The starting design was an antibody Fv modelled against strands and adjoining loops of a DUF3139 domain-containing protein from Brochothrix. Nothing was measured in the laboratory; every structure and outcome was a computed prediction. Numbering is sequential along each chain.

Target sequence: MDNKIKVSVLIMLMVLSYLYFFKFHEYEAMKEINRTIVKQGLHRNDILRQTKLKKDRNRDVYYSEIIFKDDVNTVYTYFYSHSRKAVPFQISITSFNSKNKSPKHSSIYDIKKSLLNNDILY

Starting design: VH: QVQLVQSGAEVKKPGSSVKVSCKASGGTLTGYEVSWVRQAPGQGLEYLGWIYPLLDSIKYNEKFKGRVTITADKSTSTAYMELSSLRSEDTAVYYCARTYESPLFGDVDYYWGQGTMVTVSS VL: DVVMTQSPLSLPVTLGQPASISCRSSQSLVDDDGDNILYWFQQRPGQSPRRLIYKGSNRASGVPDRFSGSGSGTDFTLKISRVEAEDVGVYYCMQDLQNPYTFGQGTKLEIK

Predicted complex (target, then binder):
């Protein structure tokens, strides 16, 4: 077999492997974000708007922004970090209300505060 | 409503360290990026680094090569910037800035602290 | 580091006339989503900076509509349609696509 053909095949396999790892992290991020929404007592039908999953290279996270139908002035941002070793530590949630009112839906932190104390440095 | 209040002016000798604080009054730092920027007298703006406390994510300008340390205390809504091995060219006004930008809401939150003058002299 | 180059560095303008400030980056400022990660700041004398324009062309909240941003890739422009006395100060472009964030040198706007 020609050595140029062998090198080309190896390069192609490396490129394909790289693409599979990226797609895996994106799939994992969406899966864990959706699971977290369910844990908050919410359903896909409660979503008014949602951005596509984005990668933030500066913060090394995936994230998606969501507005729920019952809380239209609040943006919820779900962050997923693949570098954290255990769920739920891979998901962080923040919210911003444009009218300076309290968000209607609790963060997962509020619900699982006692279980998440391991993440908090004192 | 929200104010970023920085610690007072400091006069330092070469070789020493300075730690500037930045406290969010009427708000929080947890869901926001906090950046540190300096401005030497009569000169332009120079970026030092940022912290995103929610994610424990930090980035530095490598120009300062280990002389800058940025931290945050989520419980007191206070960010800190420490600059060590001070030189006369580190004389500047040091600013903190809190930012939030949303794909769904746009540019929503951008506040600068009042600045902290640090003078390095023999 | 991404080098940001502003022109002019000094801009004397007659009150009521337009002003234009150029910013050129050493690398494209377009992110994976096609957004231009370029910002314009204003610093009035004795004050902290404030953001005028985000993502190349979007006015920040509370910024008068006489301010506009345009351009893409590596070449960006801030325009003030009718300069007012309160517009005196130094204007900076900034990128935050790549660490470290970098600023242009600043353009000092003065009334003739």
């Amino acid at each position: 077999m020609d050595n140029k053909i062998k090198v080309s095949v190896l390069i192609m396999l490396m490129v394909l492997s790289y693409l599979y790892f990226f797609k895996f992290h994106e799939y994992e991020a969406m899966k864990e974000i959706n699971r977290t929404i369910v844990k908050q007592g919410l359903h896909r039908n409660d979503i008014l708007r949602q951005t596509k999953l984005k990668k933030d290279r500066n913060r090394d996270v995936y994230y998606s922004e969501i507005i729920f139908k019952d809380d239209v002035n609040t943006v919820y941002t779900y962050f997923y970090s693949h570098s954290r070793k255990a769920v739920p530590f891979q998901i962080s949630i923040t919210s911003f209300n444009s009218k300076n009112k309290s968000p209607k839906h609790s963060s997962i932190y509020d619900i699982k505060k006692s279980l998440l104390n391991n993440d908090i440095l004192y | 409503q929200v104010q970023l209040v920085q610690s007072g002016a400091e006069v330092k000798k070469p070789g020493s360290s300075v730690k500037v604080s930045c406290k969010a009054s009427g708000g929080t730092l947890t869901g926001y990026e906090v950046s540190w920027v300096r401005q030497a007298p009569g000169q332009g703006l120079e970026y030092l680094g940022w912290i995103y406390p929610l994610l424990d994510s930090i980035k530095y300008n490598e120009k300062f090569k280990g002389r800058v340390t940025i931290t945050a205390d989520k419980s007191t809504s206070t960010a800190y910037m420490e600059l060590s091995s001070l030189r006369s060219e580190d004389t500047a006004v040091y600013y903190c800035a809190r930012t939030y930008e949303s794909p769904l809401f746009g540019d929503v939150d951008y506040y600068w602290g009042q600045g902290t003058m640090v003078t390095v002299s023999s | 580091d991404v080098v940001m180059t502003q022109s002019p560095l000094s801009l004397p303008v007659t009150l009521g006339q337009p002003a234009s400030i150029s910013c050129r980056s050493s690398q494209s400022l377009v992110d994976d989503d096609g957004d231009n990660i370029l910002y314009w700041f204003q610093q009035r004398p004795g004050q902290s900076p404030r953001r005028l324009i985000y993502k190349g062309s979007n006015r920040a909240s509370g910024v008068p509509d006489r301010f506009s941003g345009s351009g893409s890739g590596t070449d960006f422009t801030l325009k003030i349609s009718r300069v007012e006395a309160e517009d005196v100060g130094v204007y900076y472009c900034m990128q935050d696509l790549q660490n470290p964030y970098t600023f242009g040198q600043g353009t000092k706007l003065e009334i003739k």

In CDR-H3, heavy-chain Leu104 and Phe105 lay against target Ile67 and Val75, Tyr100 and Val108 met target Phe96, and Ser102 and the Leu104 backbone hydrogen-bonded to target Glu65. CDR-H2 covered the area around target Arg59 and Phe79. Light-chain Asp32 and Asp33 formed salt bridges with target Arg57 and Lys54, respectively. Each candidate was built on, and compared with, the best design so far, termed the template.

## Candidate 1

Following light-chain Asp33→Trp in CDR-L1, the target was predicted to be bound far worse than by the template. Aspartate had paired with target Lys54, whereas the variant could not be placed reliably. Lost charge pairing or the bulk of the indole may have been responsible, and Asp33 was retained.

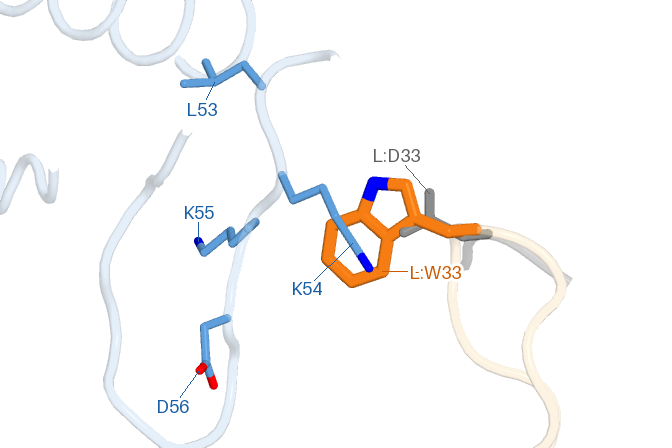
Light-chain Asp33→Trp is overlaid on the template pose, with the old side chain gray, the new one orange, and target Leu53, Lys54, Lys55 and Asp56 blue. The close-ups each come from a single predicted structure, whose polar contacts are dashed; some don't hold up in repeat predictions, and the text doesn't count them.

## Candidate 2

For the light-chain Asp96→Gly variant, predicted binding persisted essentially unchanged. Neither residue made a lasting target contact from this CDR-L3 position, and the template was kept.

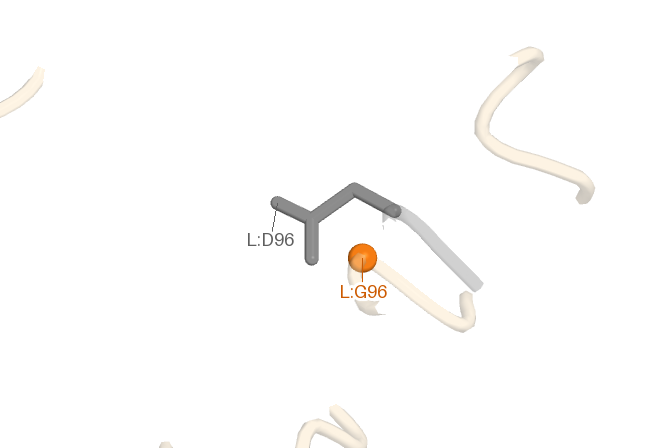
Light-chain Asp96→Gly is shown, with no target residue close enough to draw.

## Candidate 3

The complex bearing heavy-chain Ser102→His and Leu104→Glu was predicted to be far looser than with the template. Both original residues had hydrogen-bonded to target Glu65, and leucine had also rested against target Thr51, Ile67 and Val75. No dependable pose emerged for the variant, which was discarded. A carboxylate probably suited this partly hydrophobic, partly acidic site poorly, although the histidine's effect could not be separated.

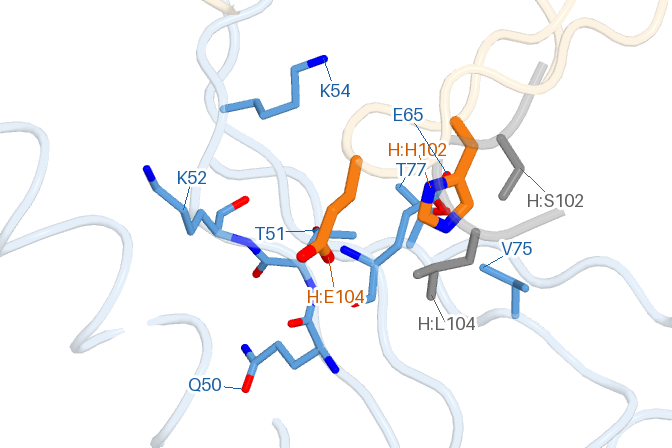
Heavy-chain Ser102→His and Leu104→Glu are overlaid on the template pose near target Thr51, Lys54, Glu65 and Val75.

## Candidate 4

With heavy-chain Pro103→Ala present, the binder's modelled hold on the target tightened. Proline had only leaned against target Glu65, whereas alanine hydrogen-bonded to it through the CDR-H3 backbone. Proline lacks an amide hydrogen, so supplying one beside a carboxylate plausibly explained the gain. This candidate became the template.

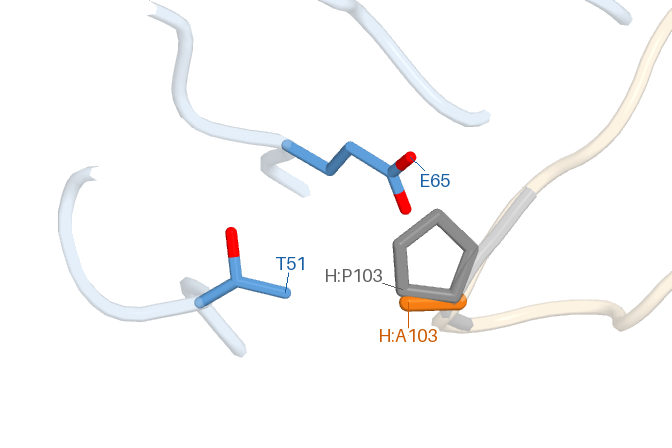
Heavy-chain Pro103→Ala is shown with target Thr51 and Glu65.

## Candidate 5

Heavy-chain Leu55→Phe in CDR-H2 pushed predicted binding in neither direction. The ring preserved leucine's contacts with target Arg59, Val61 and Phe79 and reached Val87, but a backbone hydrogen bond to target Arg84 disappeared. Heavy-chain Trp50, Tyr52 and Leu54 also lost some packing, perhaps offsetting any benefit. The template was unchanged.

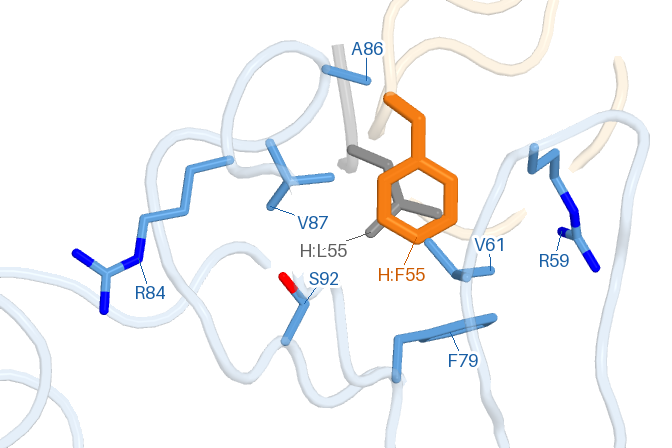
Heavy-chain Leu55→Phe is shown among target Arg59, Val61, Phe79, Arg84 and Val87.

## Candidate 6

After heavy-chain Tyr110→Phe in CDR-H3, the target was expected to be bound about as well as by the template. Neither ring engaged the target steadily, and the bond from the heavy-chain Leu55 backbone to target Arg84 was lost without evident cost. The replacement was not adopted.

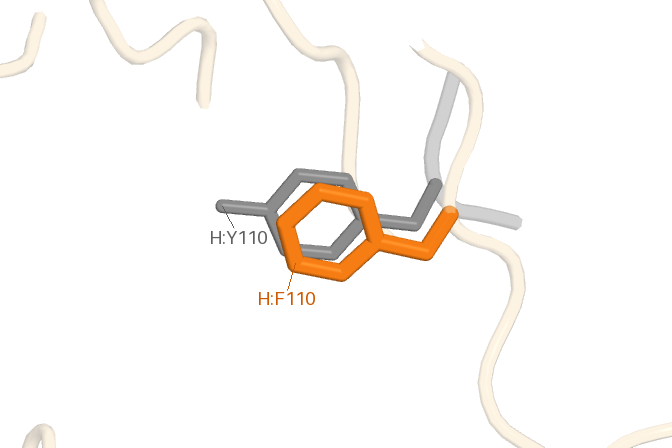
Heavy-chain Tyr110→Phe is shown without nearby target residues.

## Candidate 7

For heavy-chain Val108→Thr in CDR-H3, computed binding stayed about level. Valine had no persistent contact in this template; threonine met target Phe96, while heavy-chain Tyr100 gained hydrogen bonds to target Thr77 and Thr94. Backbone bonds from heavy-chain Leu55 and Leu104 to target Arg84 and Glu65 were lost, suggesting an even trade. Valine was retained.

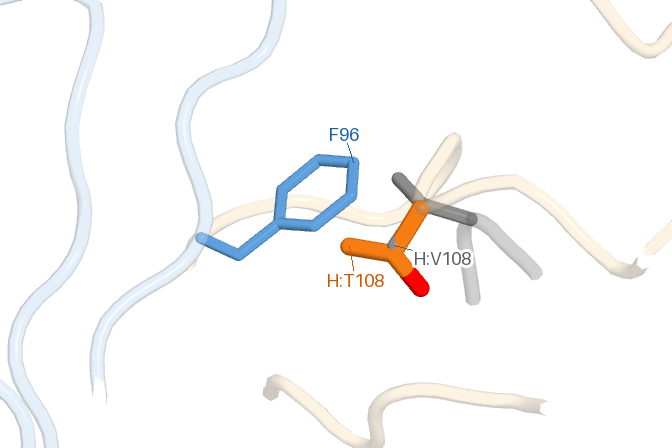
Heavy-chain Val108→Thr is shown beside target Phe96.

## Candidate 8

The modelled complex bearing light-chain Gln98→Lys was about as tight as with the template. This CDR-L3 position stayed out of the interface with either side chain, although heavy-chain Leu55 again lost its bond to target Arg84. The template stood.

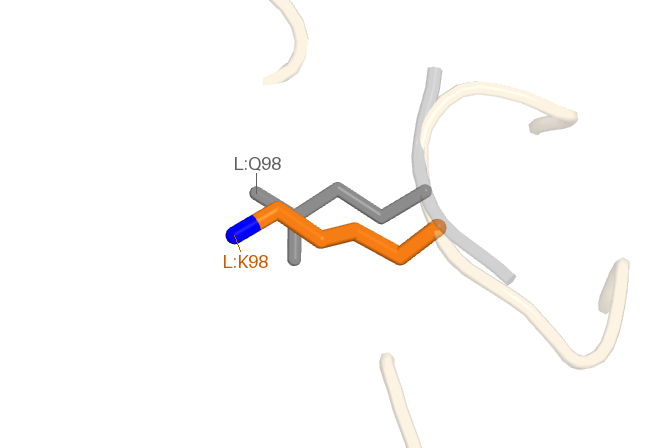
Light-chain Gln98→Lys is shown with no target residue in range.

## Candidate 9

With light-chain Asn99→Trp in CDR-L3, the binder's predicted hold remained much the same. Asparagine had made no stable contact, and tryptophan only grazed target Asn58, which gained a hydrogen bond from light-chain Tyr101. These additions apparently counted for little, and the replacement was set aside.

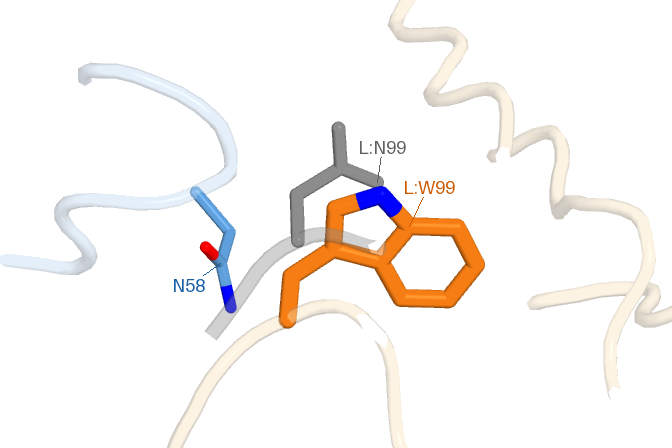
Light-chain Asn99→Trp is shown beside target Asn58.

## Candidate 10

Heavy-chain Glu101→Tyr in CDR-H3 left expected binding essentially where it was. Both side chains merely brushed target Glu65, so removing the negative charge in this way seemed to offer little. The template was kept.

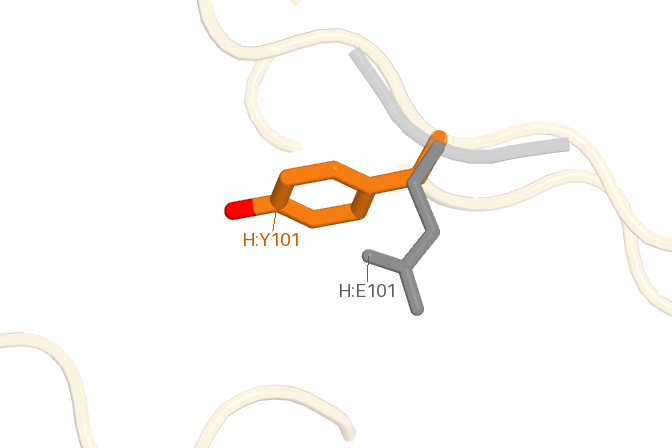
Heavy-chain Glu101→Tyr is shown with no target residue drawn.

## Candidate 11

Following heavy-chain Ser57→Trp and Leu104→Lys, the target was predicted to be bound far worse than by the template. Serine in CDR-H2 had touched target Arg59, and leucine had occupied the patch around target Ile67 and Val75. The variant had no reliable pose and was dropped. Together with candidate 3, this suggested that charge at heavy-chain position 104 was unfavorable, but neither candidate isolated it, and tryptophan may have crowded target Arg59.

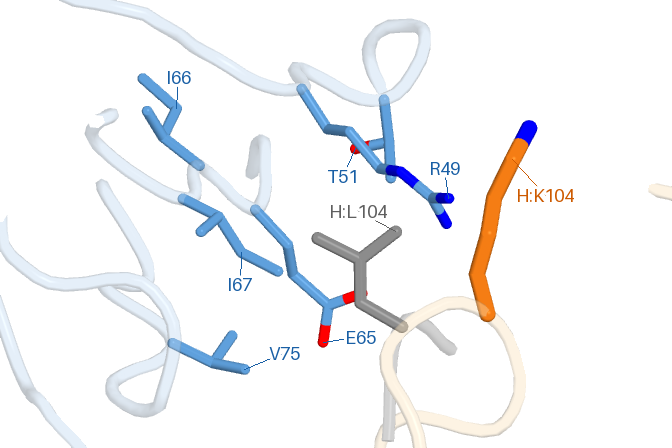
Heavy-chain Leu104→Lys is shown with target Arg49, Thr51, Glu65, Ile66, Ile67 and Val75.

## Candidate 12

For the variant with heavy-chain Tyr52→Leu and Asp56→Ile in CDR-H2, predicted binding deteriorated. Leucine kept tyrosine's contact with target Arg59 but not Phe79, and isoleucine offered nothing in place of aspartate's salt bridge to target Arg84. Either loss could have outweighed the new contacts of heavy-chain Tyr100 with target Val75 and Thr77. Neither replacement was carried forward.

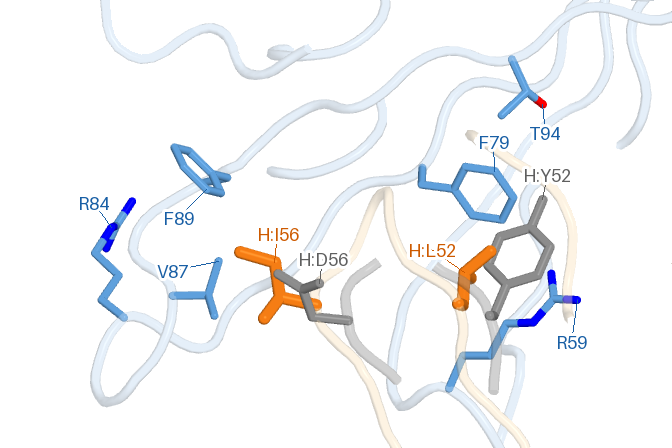
Heavy-chain Tyr52→Leu and Asp56→Ile are shown near target Arg59, Phe79 and Arg84.

## Candidate 13

The complex bearing heavy-chain Glu33→Tyr and Leu55→Phe was predicted to be tighter than with the template. Glutamate in CDR-H1 had lacked a steady partner, whereas tyrosine lay against target Arg59 and hydrogen-bonded to it. Phenylalanine kept leucine's packing and reached target Ser92, but lost the backbone bond to target Arg84. Its CDR-H2 neighbours shed some packing, while heavy-chain Tyr100 gained hydrogen bonds to target Thr77 and Thr94. Because Leu55→Phe alone had been neutral, the gain probably depended on the tyrosine, alone or in concert with it. Both replacements entered the template.

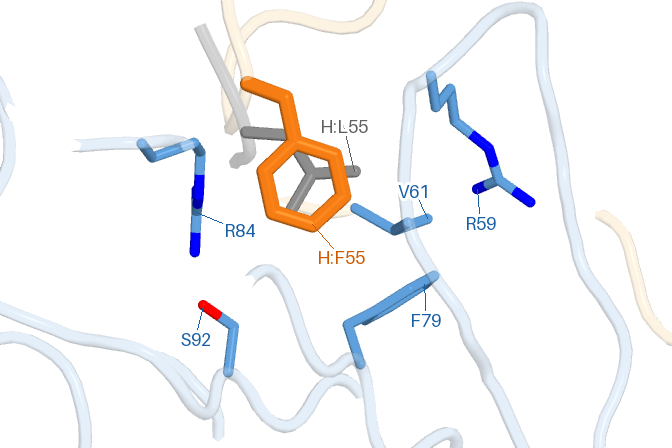
Heavy-chain Leu55→Phe is shown among target Arg59, Val61, Phe79, Arg84 and Ser92.

## Candidate 14

With heavy-chain Glu101→Arg present, the binder's computed hold tightened. Neither residue contacted the target consistently, so contacts did not explain the result. Since uncharged tyrosine had made no difference on an earlier template, longer-range attraction between arginine and target Glu65 was one possibility. This candidate became the template.

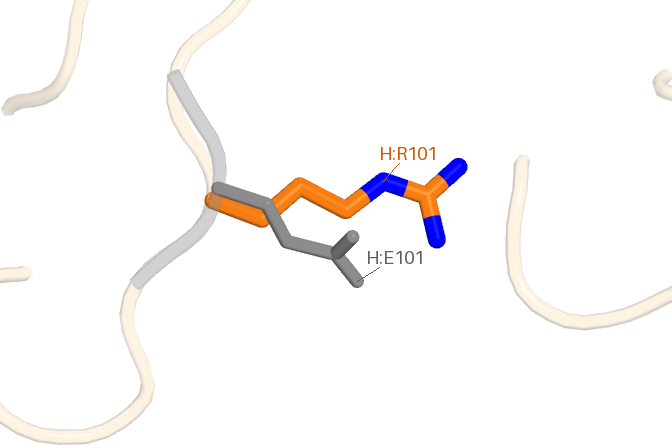
Heavy-chain Glu101→Arg is shown without nearby target residues.

## Candidate 15

Heavy-chain Ile58→Thr moved predicted binding neither up nor down. Although its CDR-H2 neighbours engaged the target, this position made no lasting contact before or after. Isoleucine was retained.

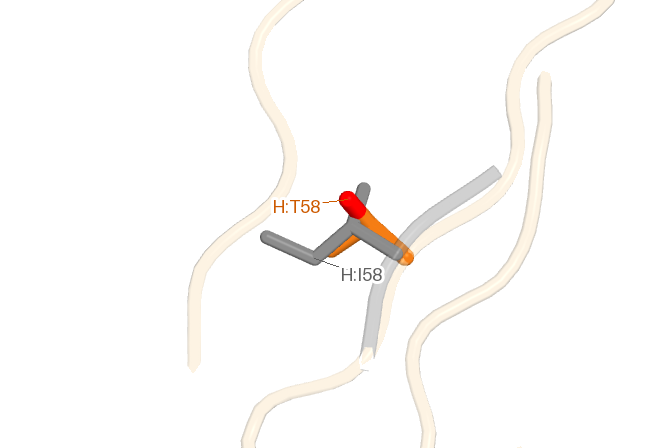
Heavy-chain Ile58→Thr is shown with no target residue in range.

## Candidate 16

After heavy-chain Tyr33→Asp and Ala103→Pro, the target was expected to be bound far worse than by the template. Aspartate formed a salt bridge with target Arg59, but gave up tyrosine's packing and its hydrogen bonds to target Asp56 and Arg59. Proline still touched target Glu65 but lacked alanine's backbone bond, and heavy-chain Tyr100 and Phe105 also lost contacts. The salt bridge apparently could not compensate, although the two replacements' shares were unresolved. Both were rejected.

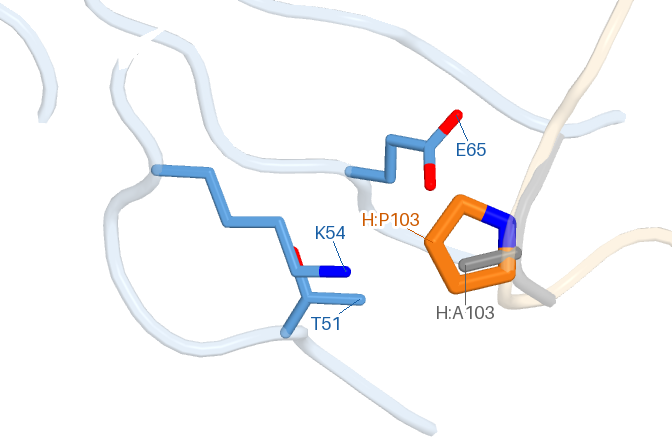
Heavy-chain Ala103→Pro is shown with target Thr51, Lys54 and Glu65.

## Candidate 17

For heavy-chain Tyr110→Phe, repeated on the current template, modelled binding persisted about unchanged. The ring again had no steady target contact with or without its hydroxyl, and tyrosine was kept.

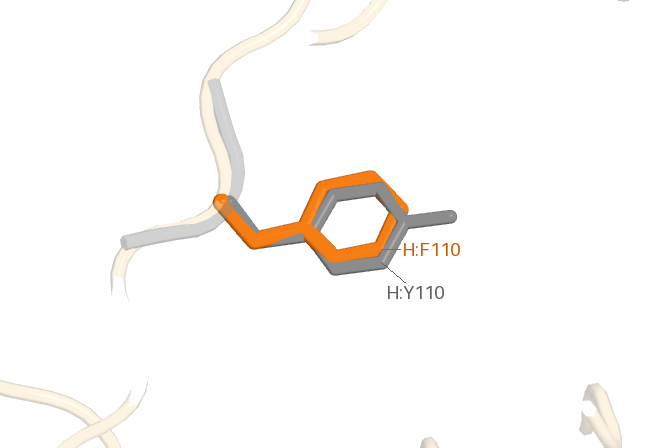
Heavy-chain Tyr110→Phe is shown with no target residue close enough to draw.

## Final design and target preferences

The best design was candidate 14, which carried heavy-chain Glu33→Tyr, Leu55→Phe, Glu101→Arg and Pro103→Ala. It was predicted to bind far better than the starting design, with a confidently modelled interface.

Final sequence: VH: QVQLVQSGAEVKKPGSSVKVSCKASGGTLTGYYVSWVRQAPGQGLEYLGWIYPLFDSIKYNEKFKGRVTITADKSTSTAYMELSSLRSEDTAVYYCARTYRSALFGDVDYYWGQGTMVTVSS VL: DVVMTQSPLSLPVTLGQPASISCRSSQSLVDDDGDNILYWFQQRPGQSPRRLIYKGSNRASGVPDRFSGSGSGTDFTLKISRVEAEDVGVYYCMQDLQNPYTFGQGTKLEIK

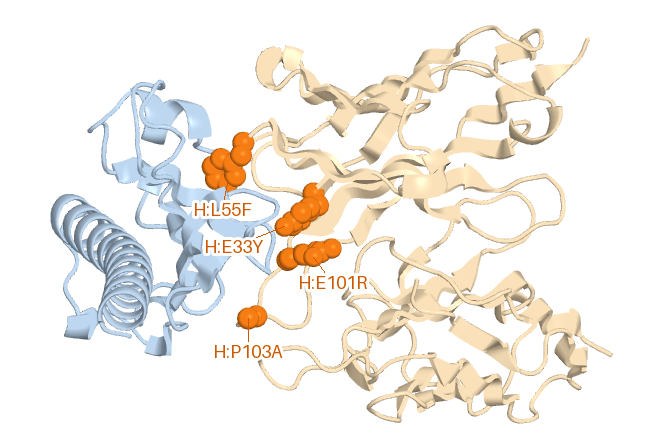
The final complex is shown with the target pale blue, the binder pale orange and side chains differing from the start as orange spheres.

The predictions favored an interface carried mainly by the heavy chain. In CDR-H3, hydrophobic Leu104 and Phe105 covered target Ile67 and Val75, while Tyr100 combined ring packing on target Phe96 with hydrogen bonds to target Thr77 and Thr94. Target Glu65 was best served by hydrogen-bond donors, namely heavy-chain Ser102 and a free backbone amide at position 103. Arginine was preferred at heavy-chain position 101 despite lacking a steady contact. Around target Arg59, the favored design placed aromatic heavy-chain Tyr33, Tyr52 and Phe55, although leucine had done as well at position 55 when compared directly. Light-chain Asp33 supplied an acidic partner for target Lys54.

The predictions disfavored proline at heavy-chain position 103 and tryptophan at light-chain position 33. Paired replacements also argued, less conclusively, against charge at heavy-chain position 104, aspartate at heavy-chain position 33, and removing heavy-chain Tyr52 and Asp56 together. The replacements tried in CDR-L3 and at heavy-chain positions 58, 108 and 110 offered no predicted advantage.